# Design review: a nanobody against an actinomycete transferase

The target was a transferase from Actinomycetes, possibly a single domain of a larger protein.

Target sequence: MGIMKFLAEAPPSIRWRLAKAVTTIVYRRAFRALGGGTVVVKPLVLRGVERISLGKRCAIYEGAWLATEEGGNLAVGDDVYLGHDVHLHALDDVTVGSGCVIADGAYIGSSTHLQGDLSTVHGTGPIRIGDRCFIGQRAIILGGVSIGDGAVVGAGSVVTRDVPAGATVGGAPARVLAGRLLNQLDRSGSTGR

Starting nanobody sequence: QVQLVESGGGLVQAGGSLRLSCAASGFSVRSWNMAWYRQAPGKEREWVAAIKAYNGETKYADSVKGRFTISRDNAKNTVYLQMNSLKPEDTAVYYCYVLPDREYWGQGTQVTVSA

Modelled complex:
């Protein structure tokens, strides 16, 4: 069996310990707020950190892009998981509630360009994601959208309208999926393939 | 301690106007973006309007553009929502909102627009 397989697949425990140290020593002092037990692991981009608040016990994995512009605050609650390469961009205010899972490569951005001026980025309205939501891999959440508590956004969805609490949405543009039956199908559990 | 108190709601006929107020305490409305959200029965809270702290820029949901105006009075530490050309679908509880390090909401004020 391959020692090379083991080494290739080994979890980055040293990187995690370094990330804890950098989070405690550097990020906690730089961010507007950063709760205990939160770890930020090798983010790709941090911009406007004085406008970013992270709650307690969050895990932000490698490649995260956390950016605010002047006039936009980013607040993440407690017990939030941000997967690899998650992109949060606040030109207008962005909130992620407690207990959320934001899966790898999801994009949550409150920005656009002014019509006729591609050199200027402009906010399209605040984004509010409630508590205990699941935002699927590579999903896109656009500005002015509110996502109610416990909602599920399917992988690859483009959310352009509000999502009711507890609803499951999917597609581009995302639409509320039929309730109990589709939830059962979504949670039949096994192979996403 | 952050507190937000809305007032100015009421019953109005379609086509009418109301002005909502949000008195803020525990922070300066100059320092943080302020917003209005609304919640109709059986629906999720939805964003209505926002005003940015740093430059006073205003933004509106598509459903209210051209009819609603958000403003602030820094001396009174108060944010306003002027609602004109009201429609029955504007019927909701209206909430004032601020996001410093976590969300803060007011208690809400009821707006009812009769046909």
């Amino acid at each position: 069996m391959g020692i090379m397989k083991f080494l290739a697949e080994a979890p980055p425990s040293i990187r995690w310990r370094l990330a804890k140290a950098v989070t405690t020593i550097v990020y906690r002092r730089a961010f507007r707020a950063l709760g205990g037990g939160t770890v930020v692991v090798k983010p790709l981009v941090l911009r406007g950190v004085e406008r970013i608040s992270l709650g307690k016990r969050c895990a932000i994995y490698e490649g995260a892009w956390l950016a605010t512009e002047e006039g936009g605050n980013l607040a993440v609650g407690d017990d939030v998981y941000l997967g690899h390469d998650v992109h949060l961009h606040a030109l207008d205010d962005v909130t992620v509630g407690s207990g959320c899972v934001i899966a790898d490569g999801a994009y949550i951005g409150s920005s656009t360009h002014l019509q006729g001026d591609l050199s200027t980025v402009h906010g399209t309205g605040p984004i509010r994601i409630g508590d205990r939501c699941f935002i699927g891999q590579r999903a896109i959440i656009l500005g002015g959208v509110s996502i109610g508590d416990g909602a599920v956004v399917g992988a690859g969805s483009v959310v352009t309208r509000d999502v009711p609490a507890g609803a499951t949405v999917g597609g581009a543009p995302a639409r509320v999926l039929a309730g109990r039956l589709l939830n059962q199908l979504d949670r039949s559990g096994s192979t996403g393939r | 301690q952050v507190q937000l108190v809305e007032s100015g709601g009421g019953l109005v006929q379609a086509g009418g106007s109301l002005r909502l107020s949000c008195a803020a305490s525990g922070f300066s409305v100059r320092s943080w973006n302020m917003a209005w959200y609304r919640q109709a029965p059986g629906k999720e809270r939805e964003w209505v309007a926002a005003i940015k702290a740093y430059n006073g820029e205003t933004k509106y949901a598509d459903s209210v553009k051209g009819r609603f105006t958000i403003s602030r009075d820094n001396a009174k530490n108060t944010v306003y929502l002027q609602m004109n050309s009201l429609k029955p679908e504007d019927t909701a509880v209206y909430y004032c909102y601020v996001l410093p390090d976590r969300e803060y909401w007011g208690q809400g004020t009821q707006v009812t627009v009769s046909a």

The site combined strand residues, including Asn73, Ala75, Thr95 and Arg128, with loops carrying Arg32, Glu70, Gly71, Asp92, Asp93 and Gly123 to Pro126. Residues are numbered sequentially along each chain, without an antibody numbering scheme.

Nothing was assayed, and every structure and effect on binding here is a model's prediction. Each variant was built on the current lead, the best design up to that point.

## Trp32→Tyr/Pro100→Leu

Trp32→Tyr/Pro100→Leu was a predicted setback. In CDR1, Trp32 had rested against the target's Arg32 and Asn73, whereas the smaller tyrosine only grazed Arg32. In CDR3, Leu100 gained a backbone hydrogen bond to that arginine, but the binder's Leu99 lost its own to the target's Asn73, and framework Glu44 left the target's Gly148. Reduced aromatic packing may have contributed, though neither swap was tested alone. The starting design remained the lead.

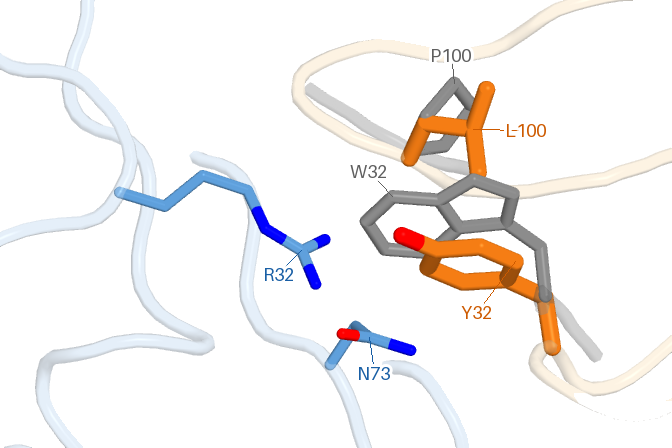
Trp32→Tyr/Pro100→Leu beside the target's Arg32 and Asn73, with old side chains in gray, new ones in orange and target residues in blue. Each close-up shows one of several predicted models, with close polar atoms joined by dashes; the discussion ignores those that don't recur across predictions.

## Tyr54→Lys

Relative to the current lead, Tyr54→Lys made the predicted interaction stronger. This CDR2 tyrosine had lain against the target's Glu70 and Gly71. Lysine kept the packing on Glu70 and added a salt bridge to it. Pairing that carboxylate with a positive charge apparently outweighed losing both the Gly71 contact and the backbone hydrogen bond from the binder's Leu99 to Asn73. Lys54 was carried forward.

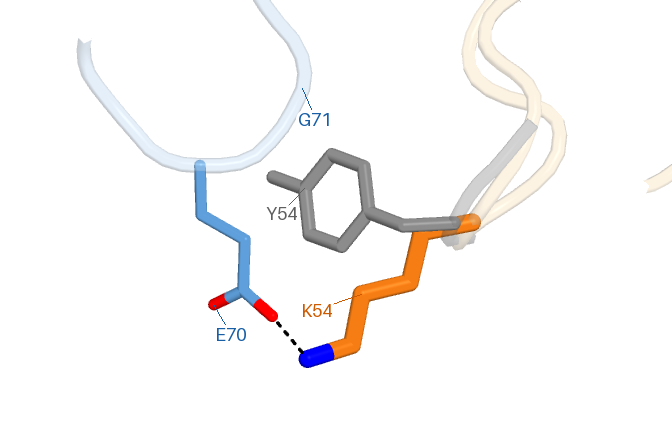
Tyr54→Lys with the target's Glu70 and Gly71.

## Tyr97→Lys/Leu99→Val

Versus the current lead, Tyr97→Lys/Leu99→Val was predicted to bind far worse. In CDR3, Tyr97 had hydrogen-bonded to the target's Thr95, and Leu99 had packed against Ala75 and Asp93. The variant could not be placed reliably, so its new contacts were unknown. The shorter valine may have fallen short of the surface, but this pair could not separate that effect from losing the tyrosine. Neither swap was kept.

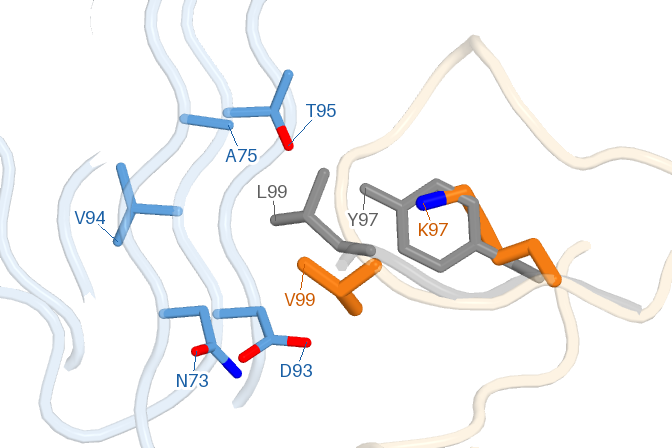
Tyr97→Lys/Leu99→Val laid onto the earlier design's pose, near the target's Asn73, Ala75, Asp93 and Thr95.

## Arg102→Thr

Arg102→Thr was a large predicted setback, leaving the binding mode uncertain, and was dropped. This CDR3 arginine had made no steady contact with the target, so the contacts did not explain the result. An effect on loop shape or overall charge was possible.

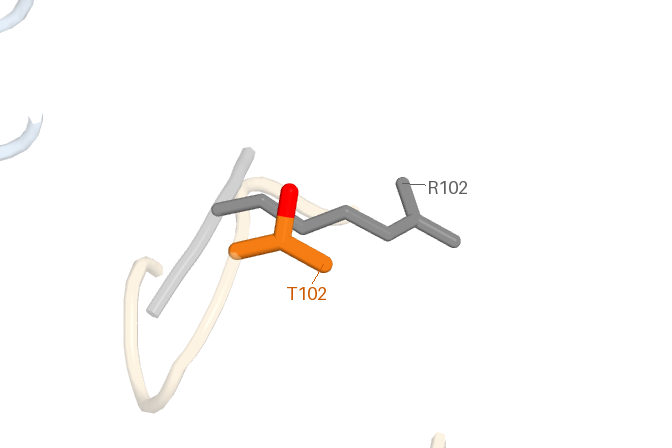
Arg102→Thr laid onto the earlier design's pose, with no target residue close enough to draw.

## Asn33→His/Leu99→Ile

Asn33→His/Leu99→Ile made the predicted interaction much weaker than the current lead's. In CDR1, Asn33 had hydrogen-bonded to both the backbone of the target's Gly71 and Asp93, while Leu99 met Ala75 and Asp93. No dependable arrangement emerged for the variant. A histidine ring may not have reproduced the amide's geometry, and isoleucine branches closer to the backbone than leucine. Either could have mattered, and the lead stood.

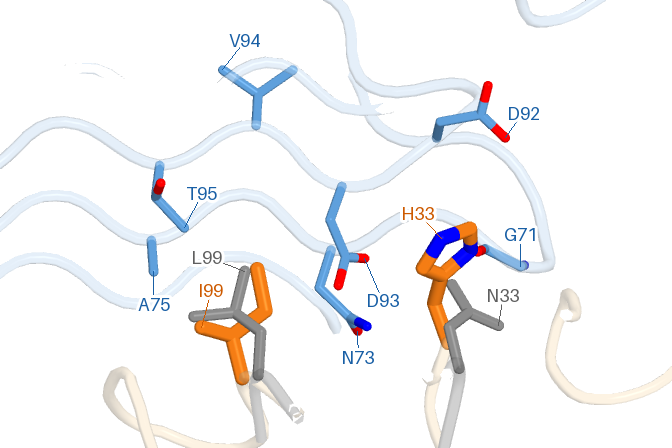
Asn33→His/Leu99→Ile with the target's Gly71, Asn73, Ala75 and Asp93.

## Tyr97→Lys/Pro100→Ile

Versus the current lead, Tyr97→Lys/Pro100→Ile was predicted to bind better. Lys97 gave up the tyrosine's hydrogen bond and only brushed the target's Thr95, but the binder's Glu103 now bonded to that threonine. Ile100, like proline, made only glancing contact with the target's Arg32 and Ser53, and the binder's Trp32 lost its packing on Asn73.

These exchanges did not clearly explain the gain, although replacing proline may have let CDR3 settle differently. Both swaps were carried forward, with the credit undivided. That Lys97 was tolerated here cast more suspicion on valine in the earlier pair.

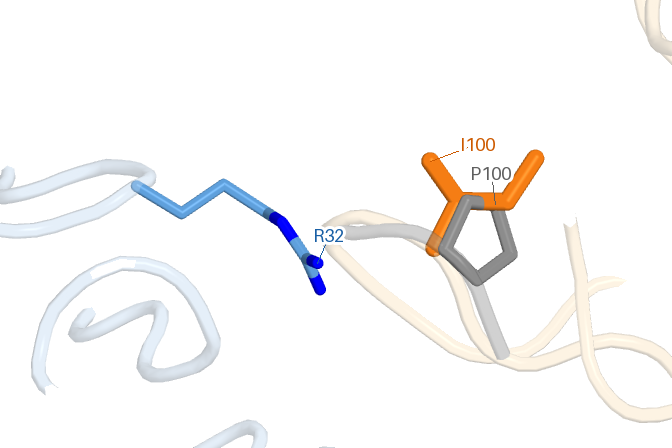
Pro100→Ile beside the target's Arg32.

## Asn33→Lys/Leu99→Tyr

Asn33→Lys/Leu99→Tyr was a large predicted setback and was discarded. Asn33 had supplied hydrogen bonds to the target's Gly71 and Asp93, and Leu99 by now sat against Asn73, Ala75 and Asp93. The model found no convincing fit for the variant. Both replacements were longer and may have crowded the region around Asp93.

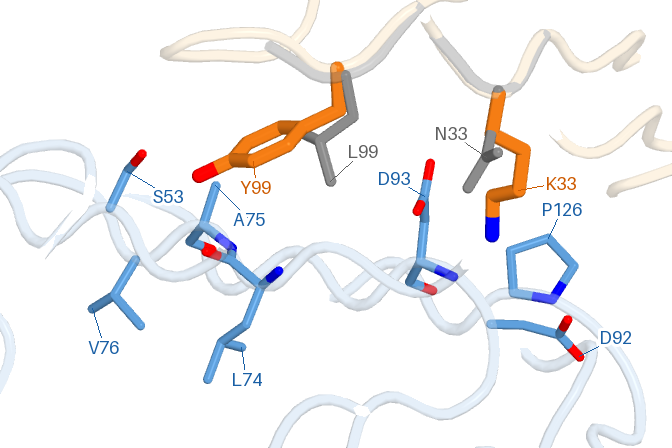
Asn33→Lys/Leu99→Tyr laid onto the earlier design's pose, near the target's Ala75, Asp92 and Asp93.

## Leu99→Trp

Relative to the current lead, Leu99→Trp made the predicted interaction far weaker, with no trustworthy placement, and was not kept. This swap isolated position 99. Tryptophan offered more hydrophobic surface, but its rigid rings probably did not fit where leucine met the target's Asn73, Ala75 and Asp93. With the earlier pairs, this suggested a need for leucine's particular shape.

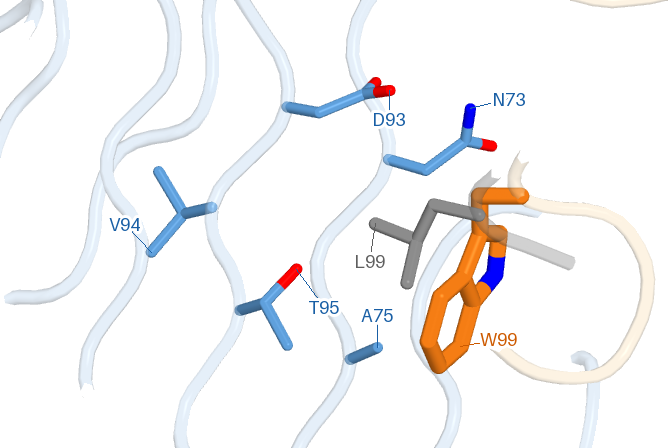
Leu99→Trp with the target's Asn73, Ala75, Asp93, Val94 and Thr95.

## Lys59→Asp/Ile100→Glu

Versus the current lead, Lys59→Asp/Ile100→Glu was predicted to bind much worse. In CDR2, Lys59 had packed against the target's Asp92 and Gly123, forming a salt bridge with the first and a hydrogen bond to the backbone of the second. Aspartate could supply neither bond and would probably repel Asp92. However, the variant's position was unresolved, and Glu100 may also have contributed. The lead was unchanged.

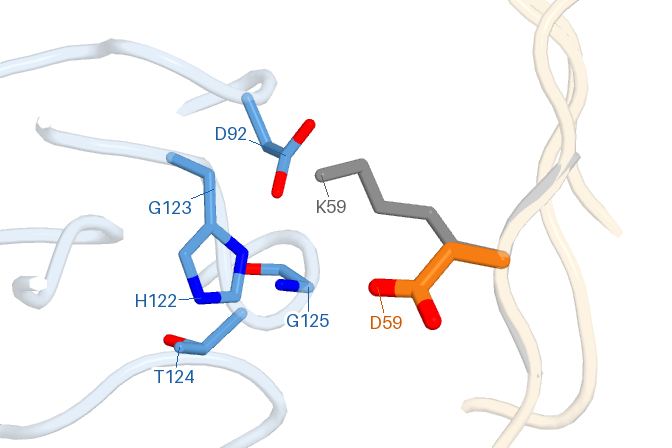
Lys59→Asp laid onto the earlier design's pose, near the target's Asp92 and His122 to Gly125.

## Asn33→Lys

Asn33→Lys alone was a large predicted setback, gave no reliable complex and was dropped. A positive charge might have seemed suited to the target's Asp93, but asparagine had linked that residue and the Gly71 backbone with one short amide. The result suggested that reach and hydrogen-bond geometry mattered more here than charge.

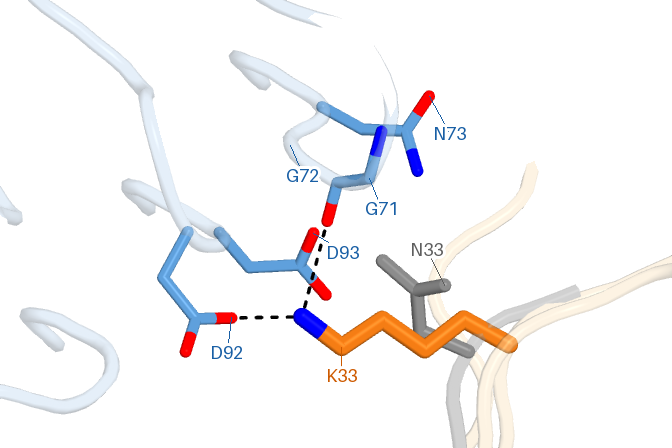
Asn33→Lys with the target's Gly71 to Asn73, Asp92 and Asp93.

## Lys52→Ser/Ile100→Asp

Lys52→Ser/Ile100→Asp made the predicted interaction much weaker than the current lead's. In CDR2, Lys52 had touched the target's Gly71, hydrogen-bonded to the Leu91 backbone and formed a salt bridge with Asp92. Serine lacked the charge and probably the reach, while Asp100 brought another acid toward an already acidic site. Without a settled binding mode, the two effects could not be separated, and neither swap was kept.

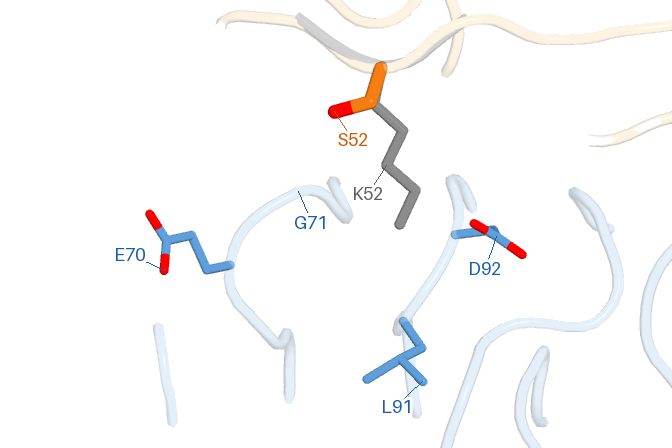
Lys52→Ser laid onto the earlier design's pose, near the target's Glu70, Gly71, Leu91 and Asp92.

## Asn33→Tyr/Leu99→Gly

Versus the current lead, Asn33→Tyr/Leu99→Gly was predicted to bind far worse and was set aside. The model could not position it with confidence. Tyrosine put a bulky ring where the amide had bonded to the target's Gly71 and Asp93, and glycine removed the side chain covering Asn73, Ala75 and Asp93. Crowding, a gap or both were plausible causes.

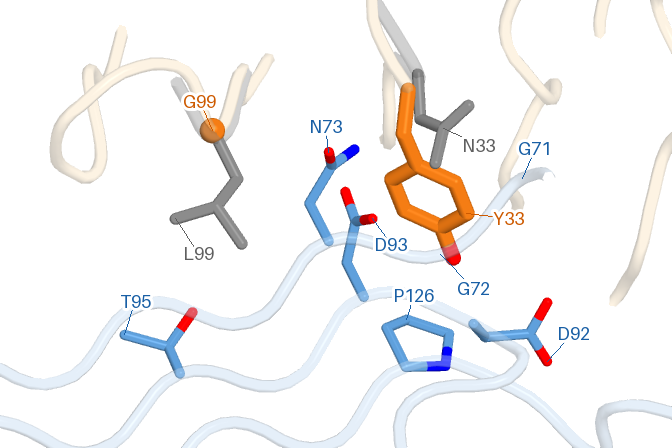
Asn33→Tyr/Leu99→Gly laid onto the earlier design's pose, near the target's Gly71, Asn73, Asp92 and Asp93.

## Ile100→Ser

Ile100→Ser was a large predicted setback with no clear placement, so isoleucine stayed. It had only skimmed the target's Arg32 and Ser53, too little contact to explain the loss. Its bulk may have supported the shape of CDR3. The result also meant that the glutamate and aspartate tried here could have contributed to their pairs' losses.

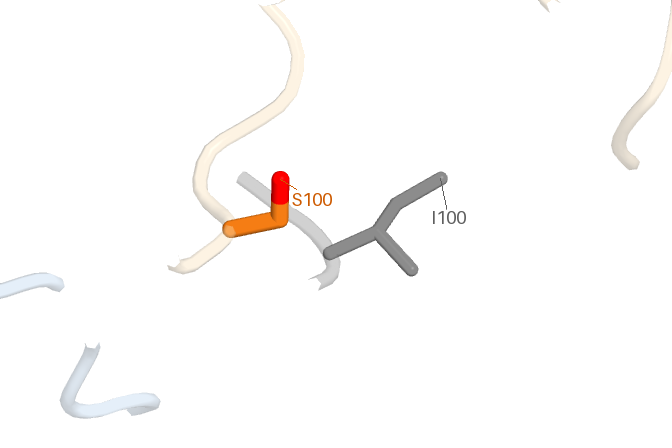
Ile100→Ser laid onto the earlier design's pose, with no target residue near enough to show.

## Asn33→Lys/Lys54→Gly

Relative to the current lead, Asn33→Lys/Lys54→Gly made the predicted interaction far weaker, and the complex was again uncertain. Glycine removed the side chain that had paired with the target's Glu70, while Lys33 replaced the amide bonded to Gly71 and Asp93. Since Lys33 alone had caused a large loss, little could be learned about position 54. Both swaps were dropped.

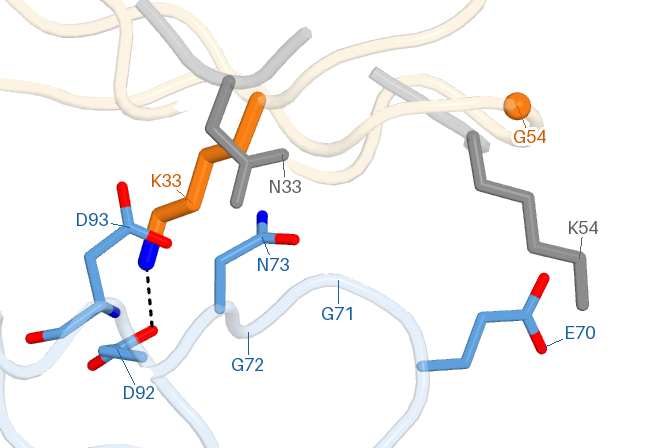
Asn33→Lys/Lys54→Gly with the target's Glu70 to Asn73, Asp92 and Asp93.

## Lys52→Ser/Leu99→Glu

Versus the current lead, Lys52→Ser/Leu99→Glu was predicted to bind much worse and was not kept. Serine again removed the charge paired with the target's Asp92, and glutamate put a carboxylate where leucine had met Asp93. Lost attraction and added repulsion were both plausible, but no credible arrangement emerged to distinguish them.

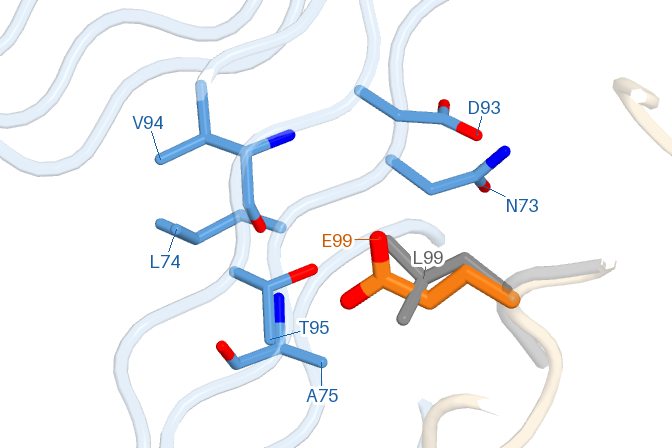
Leu99→Glu laid onto the earlier design's pose, near the target's Asn73, Ala75, Asp93 and Thr95.

## Lys52→Arg/Asp101→Asn

Lys52→Arg/Asp101→Asn was a predicted improvement. Arg52 kept the salt bridge to the target's Asp92 and the hydrogen bond to the Leu91 backbone, and traded packing on Gly71 for a hydrogen bond to the Glu70 backbone. In CDR3, Asn101 lightly touched the target's Ser53 and Ala75, as aspartate had, and also its Ala33. The binder's Trp32 regained Asn73, while Lys59 lost its bond to Gly123.

Arginine's additional hydrogen-bond donors may have helped, as may removing a negative charge at 101. Neither swap was isolated, and both were carried forward.

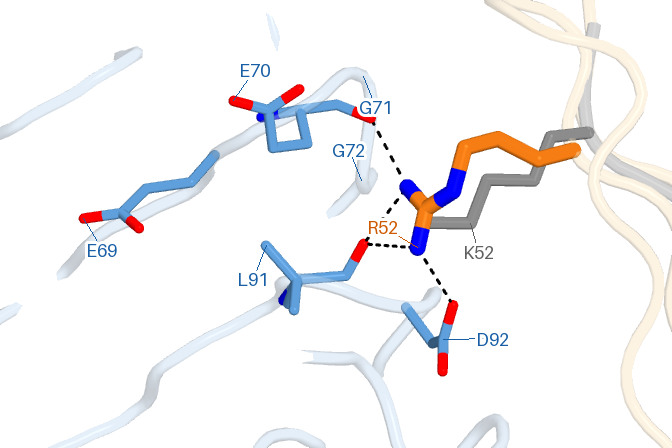
Lys52→Arg with the target's Glu70, Gly71, Leu91 and Asp92.

## The resulting design

The best design carried Lys52→Arg/Tyr54→Lys/Tyr97→Lys/Pro100→Ile/Asp101→Asn. It was predicted to bind far better than the starting nanobody, with a confidently modelled interface.

Final sequence: QVQLVESGGGLVQAGGSLRLSCAASGFSVRSWNMAWYRQAPGKEREWVAAIRAKNGETKYADSVKGRFTISRDNAKNTVYLQMNSLKPEDTAVYYCKVLINREYWGQGTQVTVSA

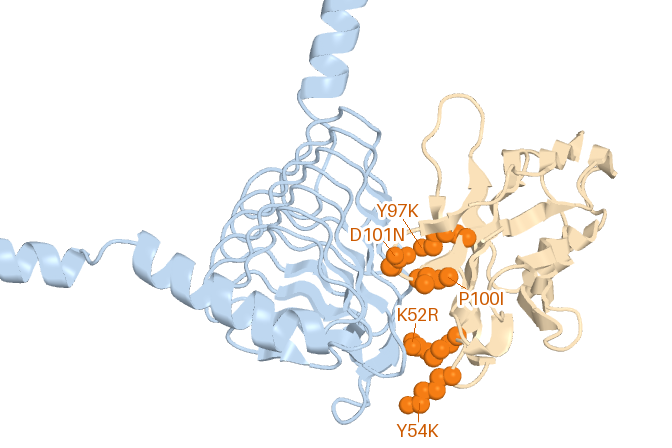
The whole final complex, with the target in pale blue, the binder in pale orange and side chains that differ from the start as orange spheres.

## What this target wants from a binder

The predictions favored long, positive CDR2 side chains against the acidic loops: Lys54 for the target's Glu70, and Arg52 and Lys59 for Asp92. Only Lys54 was shown to help on its own. Around the target's Asp93 they favored exact fit, with the binder's Asn33 bonding to Gly71 and Asp93, and Leu99 covering Asn73, Ala75 and Asp93. Every variant altering either position fared far worse, though only Lys33 and Trp99 were tested singly.

In the final model, the binder's Trp32 packed against the target's Arg32 and Asn73, Ile100 made a backbone hydrogen bond to Arg32, and Glu103 engaged Thr95 and Arg128. Framework Trp47 lay on the target's Gly125, Pro126 and Gly144, Trp105 on Arg128, and Glu44 on Pro164 and Ala165. Glu46 remained near the like-charged target Asp162. Glu103 and these framework positions were never varied.

The predictions argued against replacing Asn33 or Leu99, shortening the basic CDR2 side chains, or placing acids opposite Asp92 and Asp93, although much of that evidence came from paired swaps. They also favored keeping Ile100 and Arg102, where small polar replacements were costly even though the original side chains made little or no contact with the target.